# A nanobody on a tyrosine-bearing loop of an RNF19B-like ligase

A tyrosine sits in a loop of the target, next to a lysine and among aspartates, offering an aromatic ring in highly charged surroundings. The target is the E3 ubiquitin-protein ligase RNF19B-like from Cypriniformes, possibly a single domain of it, and the binder is a 121-residue nanobody. All structures and binding changes here are computational predictions, not measurements.

Target sequence: MSETMKKFTPRDKGIKLVSKPNDFDKYDDEPDVLRAVLSCGHITDPETLTNCCQTQLDRGQTEFKCPVCEETWPYDEVRKLAKLTLDEKSSFEEKLGTNTVKNLVDFRVVSTFLPCRSNKH

Starting nanobody: EVQLVESGGGLVQAGGSLRLSCAASGRVSSIDIIGWFRQAPGKERTFVARIITRFGITYYADSVKGRFTISRDNAKNTVYLQMNSLKPEDTAIYYCAADLKRSTSKNYEYWGQGTQVTVSS

The predicted pose of the binder on its target:
Amino acid sequence: MSETMKKFTPRDKGIKLVSKPNDFDKYDDEPDVLRAVLSCGHITDPETLTNCCQTQLDRGQTEFKCPVCEETWPYDEVRKLAKLTLDEKSSFEEKLGTNTVKNLVDFRVVSTFLPCRSNKH
Amino acid sequence: EVQLVESGGGLVQAGGSLRLSCAASGRVSSIDIIGWFRQAPGKERTFVARIITRFGITYYADSVKGRFTISRDNAKNTVYLQMNSLKPEDTAIYYCAADLKRSTSKNYEYWGQGTQVTVSS
């Protein structure tokens, strides 16, 4: 039994859709498949974007960045273009919150051990 | 001219954990994608997980999502498969495979010899 994959149709509104290859996954290059143009200009499909953002969350990130050009993808864009399910939205938002709290704790520890203003980088 | 060697297989009780390693050697800079596959006796080889090494983007078969994690150690040219909450149906020979940056096919060109994972109930 094949797995059902998230995909775009012409009925997806408010998304810039193109029939160009995925910029992040060479396996996703079929002609006539609709893909989204991200705010950074790179082209992706819902599953690749979901996986890319999940990887970033797993690394402890608190925002989503394009791995090619490093532009930030707003969460509203990610939610829409990745076609996040309700479960995926809940999981992403929980991880964003958890990562944010962890970064605040880590910042507190670093600030305790680095007490001078020469830490400007 | 890529060689792949799996290790870390063995016998484990259900609910346990194992970490498989895929050590790559030879022209490792030519590798784009590392995948894990598994084959139970008398069954077809099936996809488990893959990682796009340049971007760290990961994909999982539904049967292993949430239990298995693929990761890469850039310094060691080694890809790992962390397998948690193992079930008897995870029993198989596990193979790692590589697809190259300049390959025009969507087929993994290089395969390891496999490592046996046996999960007892």

Numbering runs sequentially along each chain and follows no antibody scheme. The tyrosine is target Tyr27, in a loop that also holds Phe24, Asp25, Lys26 and Asp29. The site extends to a helix carrying Glu47, Thr48, Asn51, Cys52 and Thr55, and to another loop with Pro67 and Val68.

The binder's CDR1 and CDR3 gather around target Lys26 and Tyr27, while CDR2 reaches from target Asp25 to the helix and Pro67. Each mutant carries one binder replacement and is compared with the baseline, the best design up to that point.

## The binder's loops beside target Asp25 and Lys26

S103D puts a negative charge in CDR3, where binder Ser103 only grazes target Lys26. Relative to the baseline, it makes the predicted interaction much weaker. The aspartate finds no lasting partner. Binder Leu100 and Lys106 lose backbone-mediated hydrogen bonds to target Lys26 and Tyr27, respectively, although binder Asn107 gains one to Tyr27. An extra carboxylate may be unwelcome near such an acidic loop.

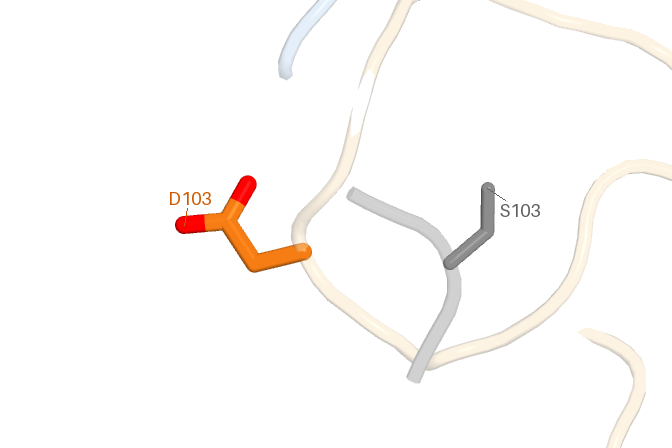
S103D, with the old binder overlaid on the new pose, the old side chain gray and the new one orange; target residues, blue in these close-ups, are too distant to appear. In every panel, a dashed line is a polar contact in that particular model; only those that persist from model to model count as bonds in the text.

R50N changes CDR2, where binder Arg50 forms a salt bridge with target Asp25 and lies against Tyr27. In predicted binding, the baseline has a large advantage. The mutant cannot be placed on the target with confidence, so its contacts are unknown. Asparagine is short and neutral, and probably takes over neither of the arginine's jobs.

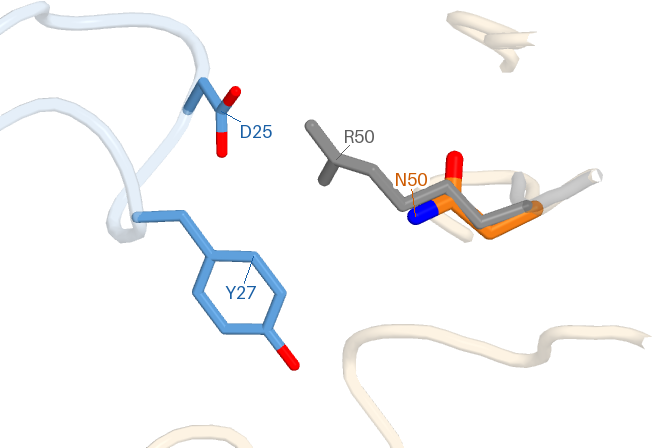
R50N, with the mutant overlaid on the earlier pose beside target Asp25 and Tyr27.

S103R gives a positive charge to the binder serine that brushes target Lys26. It makes for a better predicted binder and becomes the baseline. The arginine holds no persistent contact, but binder Ser105 gains a backbone hydrogen bond to target Lys26, while binder Lys106 loses its bond to the Tyr27 backbone. Direct contacts do not explain the gain. Attraction to the acidic surface from a distance would fit both this result and that of S103D.

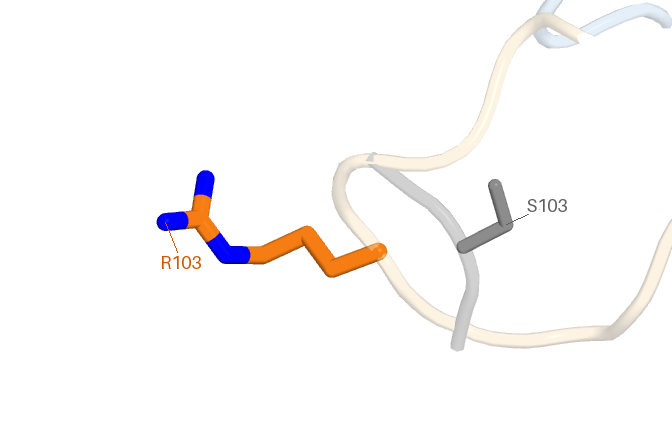
S103R, with the old binder overlaid on the new pose and no target residue near enough to draw.

## Around the ring of target Tyr27

K106A trims a CDR3 lysine that rests against target Tyr27 and pairs with Asp29. This mutant is predicted to underperform the baseline by a wide margin. Alanine still touches the ring, but the Asp29 salt bridge is gone, as is the bond from binder Ser105 to target Lys26. A new salt bridge between binder Lys65 and target Glu47 does not compensate. The lysine's charge probably helps hold CDR3 in place.

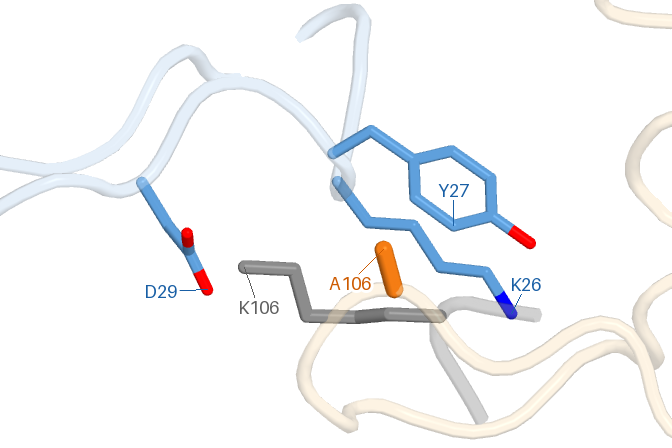
K106A with target Lys26, Tyr27 and Asp29.

Y108V replaces a CDR3 tyrosine that also leans on target Tyr27. The modelled interaction is weaker than the baseline's. Valine keeps no regular contact with the target. It is hydrophobic, but its short, branched side chain apparently cannot span the distance that a ring covers.

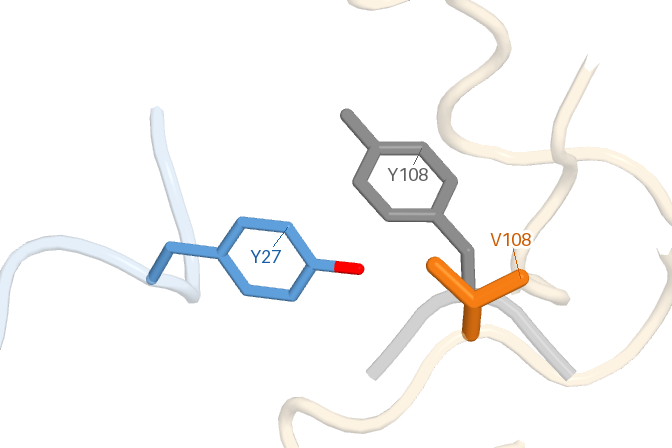
Y108V with target Tyr27.

N107S alters the neighbouring CDR3 asparagine, which has no consistent target contact in the baseline. The predicted result is roughly a tie, and the baseline keeps Asn107. Serine just skims target Tyr27. Exchanging one small polar side chain for another seems to matter little at the edge of the interface.

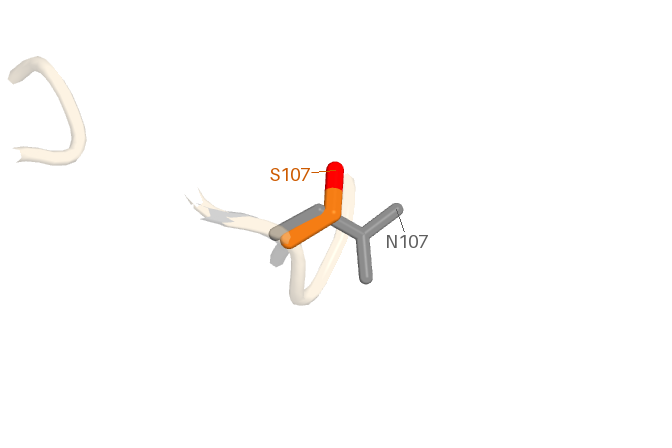
N107S, with no target residue within drawing distance.

R50I puts a hydrophobic side chain in place of the binder arginine that engages target Asp25 and Tyr27. It makes for a far worse predicted binder. The nanobody adopts a different pose, with the isoleucine against target Val101, outside the original site. Neither a neutral polar residue nor a hydrophobic one substitutes for arginine here, which suggests that its charge and reach help set the pose.

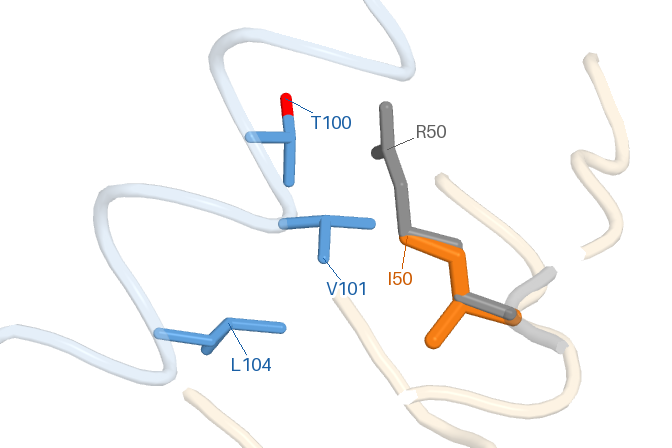
R50I, with the old binder overlaid on the new pose near target Thr100, Val101 and Leu104.

## CDR2 near target Phe24, and CDR3 across the loop

I52V removes one methylene group from a CDR2 isoleucine that sits against target Asp25. The mutant falls far short of the baseline in predicted binding. Valine only brushes target Phe24 and Asp25. Binder Arg50 also loses its packing with target Tyr27, and binder Tyr59 its packing with Glu47. The isoleucine may act as a spacer that seats its neighbours, so even a conservative change can spread.

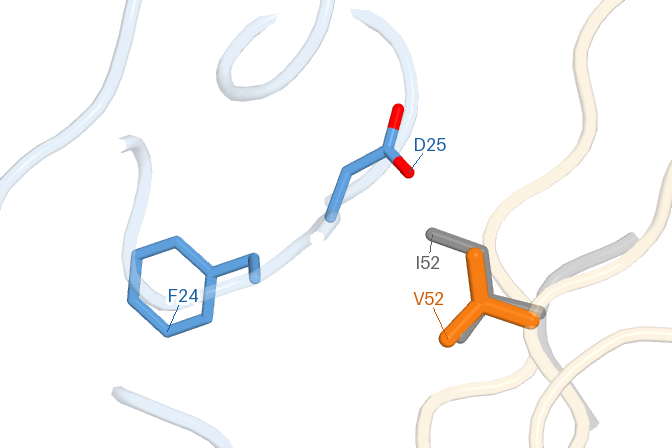
I52V with target Phe24 and Asp25.

F55T replaces the CDR2 phenylalanine that nestles against target Phe24, Pro67 and Val68. It makes the computed interaction much weaker. No reliable pose emerges, so any reason must come from the baseline structure. Threonine is small and partly polar, and would probably leave much of this hydrophobic patch uncovered.

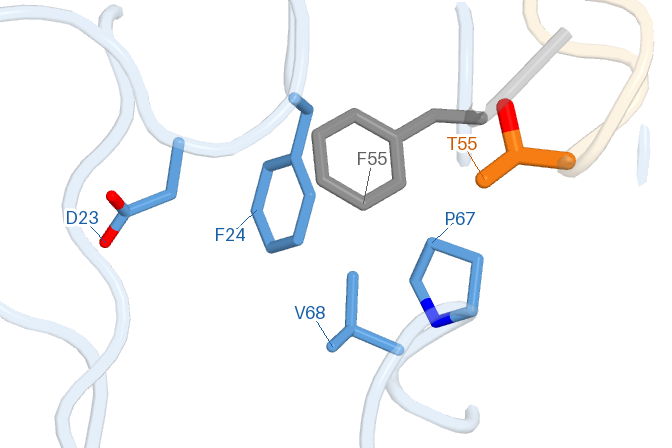
F55T with target Asp23, Phe24, Pro67 and Val68.

K106L offers a large, uncharged side chain in place of the CDR3 lysine that meets target Tyr27 and Asp29. The predicted advantage lies heavily with the baseline. Leucine settles against neither residue. Binder Ser105 loses its bond to target Lys26, and although binder Lys65 pairs with target Glu47, binder Tyr59 slips off that glutamate. Hydrophobic bulk appears to be no substitute for a flexible chain with a charged tip.

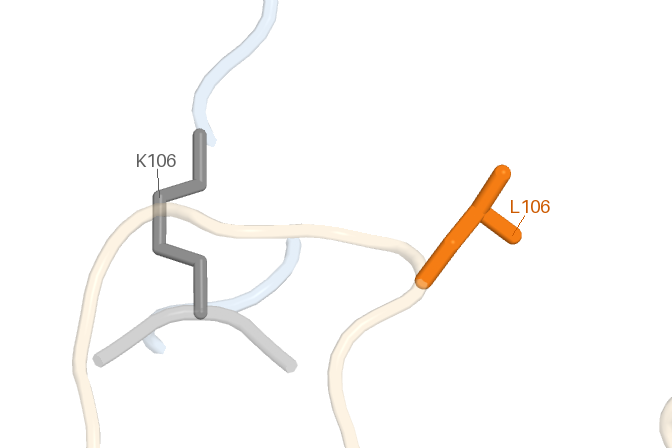
K106L, with the old binder overlaid on the new pose and no target residue close enough to show.

F55L tries an aliphatic side chain in place of the binder ring that covers target Phe24, Pro67 and Val68. It makes for a worse predicted binder, though the loss is smaller than with threonine. Leucine keeps Phe24 and Pro67 but no longer reaches Val68. Hydrophobicity seems to preserve the pose, while full coverage of the patch takes a larger side chain.

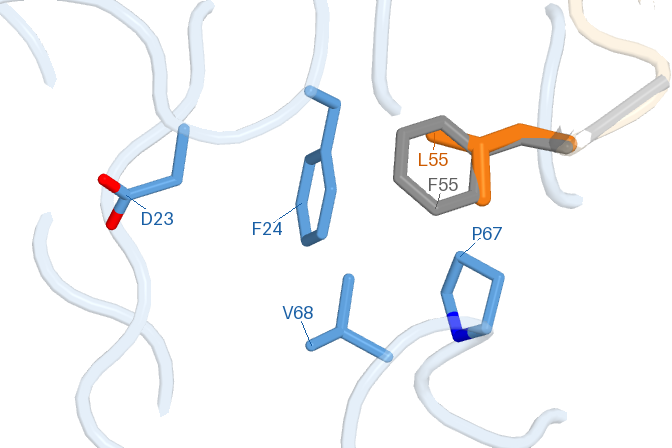
F55L with target Asp23, Phe24, Pro67 and Val68.

## Ring and backbone contacts in CDR3

Y108F removes the hydroxyl from the binder tyrosine beside target Tyr27. This mutant is predicted to outperform the baseline and takes its place, with S103R retained. Phenylalanine lies against Tyr27 as tyrosine does, so the contacts alone do not account for the gain. Together with Y108V, the result suggests that the ring is the useful part. The hydroxyl may cost some desolvation without earning a hydrogen bond to the target.

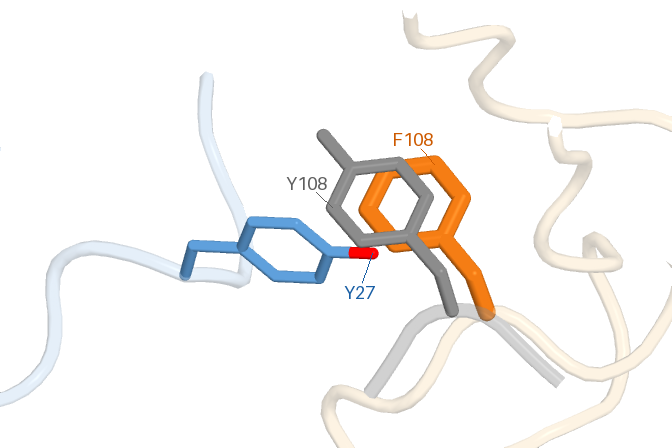
Y108F with target Tyr27.

L100F enlarges binder Leu100, which makes a backbone hydrogen bond to target Lys26. Relative to the new baseline, the predicted interaction is much weaker. The pose shifts, the bond disappears, and the ring only grazes target Tyr27. Binder Asp32 loses its salt bridge to target Lys26, binder Arg50 its packing with Tyr27, and binder Tyr59 its hydrogen bond to Asp25. The ring probably does not fit, showing how a side chain can matter even when the contact runs through the backbone.

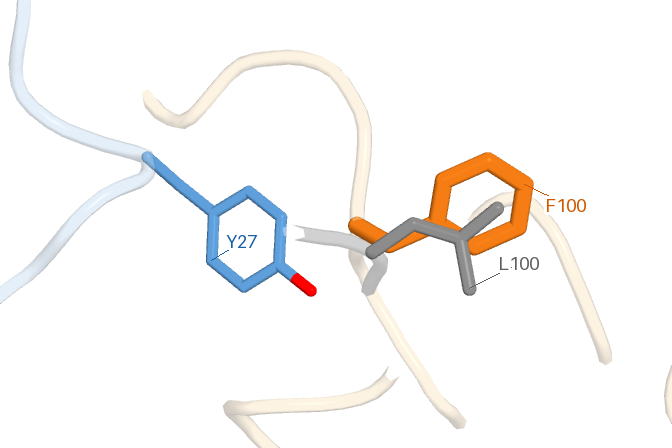
L100F, with the old binder overlaid on the new pose beside target Tyr27.

## From the helix across to target Asp29

Y59R replaces a CDR2 tyrosine that hydrogen-bonds to target Asp25 and Thr48 and lies against both, as well as Glu47. The baseline has the advantage in predicted binding. Arginine forms salt bridges with target Asp28, Asp45 and Glu47 and keeps the Thr48 bond, but gives up Asp25. Binder Thr58, Lys106 and Asn107 gain contacts, while binder Leu100 loses its bond to target Lys26. Exposed salt bridges often yield little once desolvation is paid for, and here they may be worth less than a ring linking loop and helix.

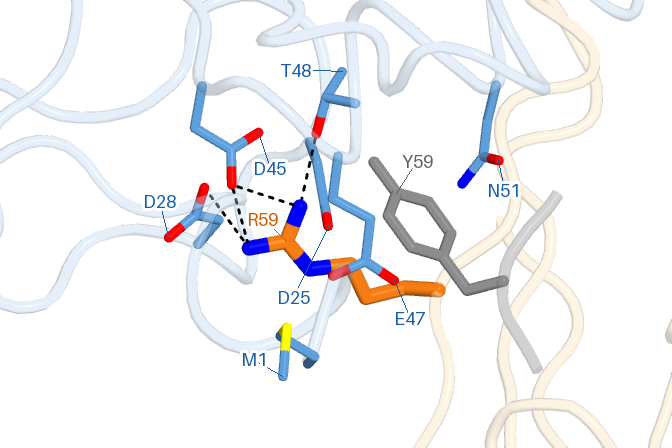
Y59R with target residues including Asp25, Asp28, Asp45, Glu47 and Thr48.

I57A shortens a CDR2 isoleucine that fits against target Phe24, Thr48 and Cys52. It makes for a much worse predicted binder. Alanine has only glancing contact with target Thr48 and Asn51, and binder Tyr59 loses its Asp25 hydrogen bond and its packing with Glu47. New contacts from binder Lys106 and Asn107 to the target loop do not offset this. Isoleucine probably fills the space between loop and helix and steadies the nearby tyrosine.

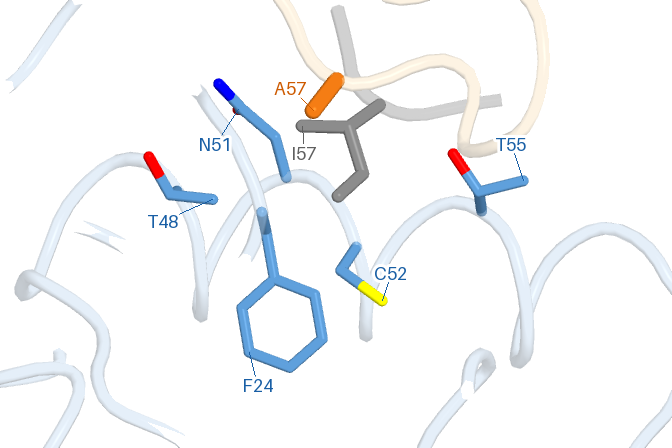
I57A with target Phe24, Thr48, Asn51, Cys52 and Thr55.

F55G removes the binder side chain that spans target Phe24, Pro67 and Val68. The mutant is predicted to underperform the baseline severely. As with threonine, its position on the target is uncertain. Glycine offers the patch no side chain and may also loosen CDR2, consistent with a need for hydrophobic bulk here.

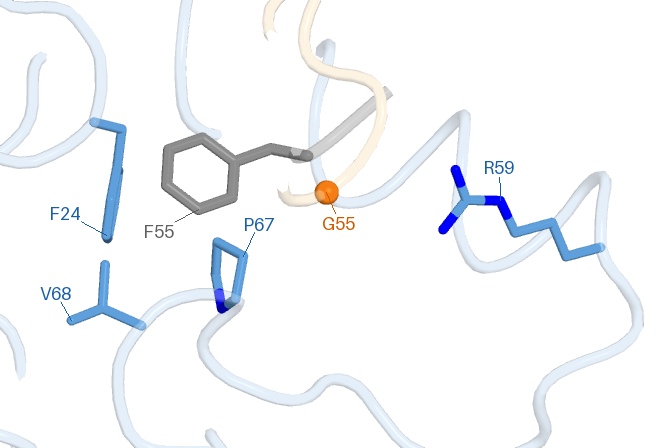
F55G with target Phe24, Arg59, Pro67 and Val68.

K106G strips away the CDR3 side chain that contacts target Tyr27 and Asp29. The computed interaction is weaker than the baseline's. Glycine makes only faint contact with Tyr27 and, like alanine and leucine, cannot pair with Asp29. That shared loss is the likely cost, although the contacts do not explain why glycine suffers less than the other two.

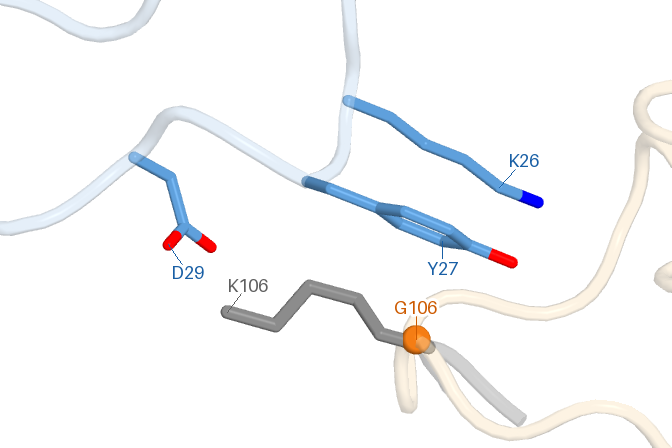
K106G with target Lys26, Tyr27 and Asp29.

## What the target asks of a binder

The best design carries S103R and Y108F. Its interface is modelled with confidence, and it is predicted to bind far better than the starting nanobody.

Final nanobody: EVQLVESGGGLVQAGGSLRLSCAASGRVSSIDIIGWFRQAPGKERTFVARIITRFGITYYADSVKGRFTISRDNAKNTVYLQMNSLKPEDTAIYYCAADLKRRTSKNFEYWGQGTQVTVSS

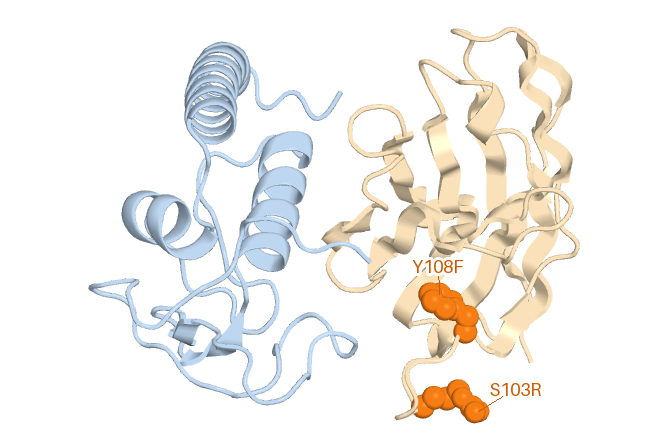
The whole final complex, with the target pale blue, the binder pale orange, and the side chains changed by S103R and Y108F as orange spheres.

The predictions favor a binder that surrounds target Tyr27 while pairing with the charges beside it. Long, positive side chains suit binder positions 50 and 106, where they lie along the ring and reach target Asp25 and Asp29. Position 108 prefers an aromatic ring, with phenylalanine ahead of tyrosine, and position 103 prefers arginine despite its lack of direct contact. Binder Asp32 and Asp99 pair with target Lys26, though neither is tested by replacement.

In CDR2, the predictions favor close shape matching: phenylalanine at 55 over target Phe24, Pro67 and Val68, isoleucine at 52 and 57, and tyrosine at 59 between loop and helix. They disfavor shrinking these hydrophobic side chains, removing the charge at 50 or 106, placing aspartate at 103, crowding position 100 with a ring, and trading the tyrosine at 59 for extra salt bridges.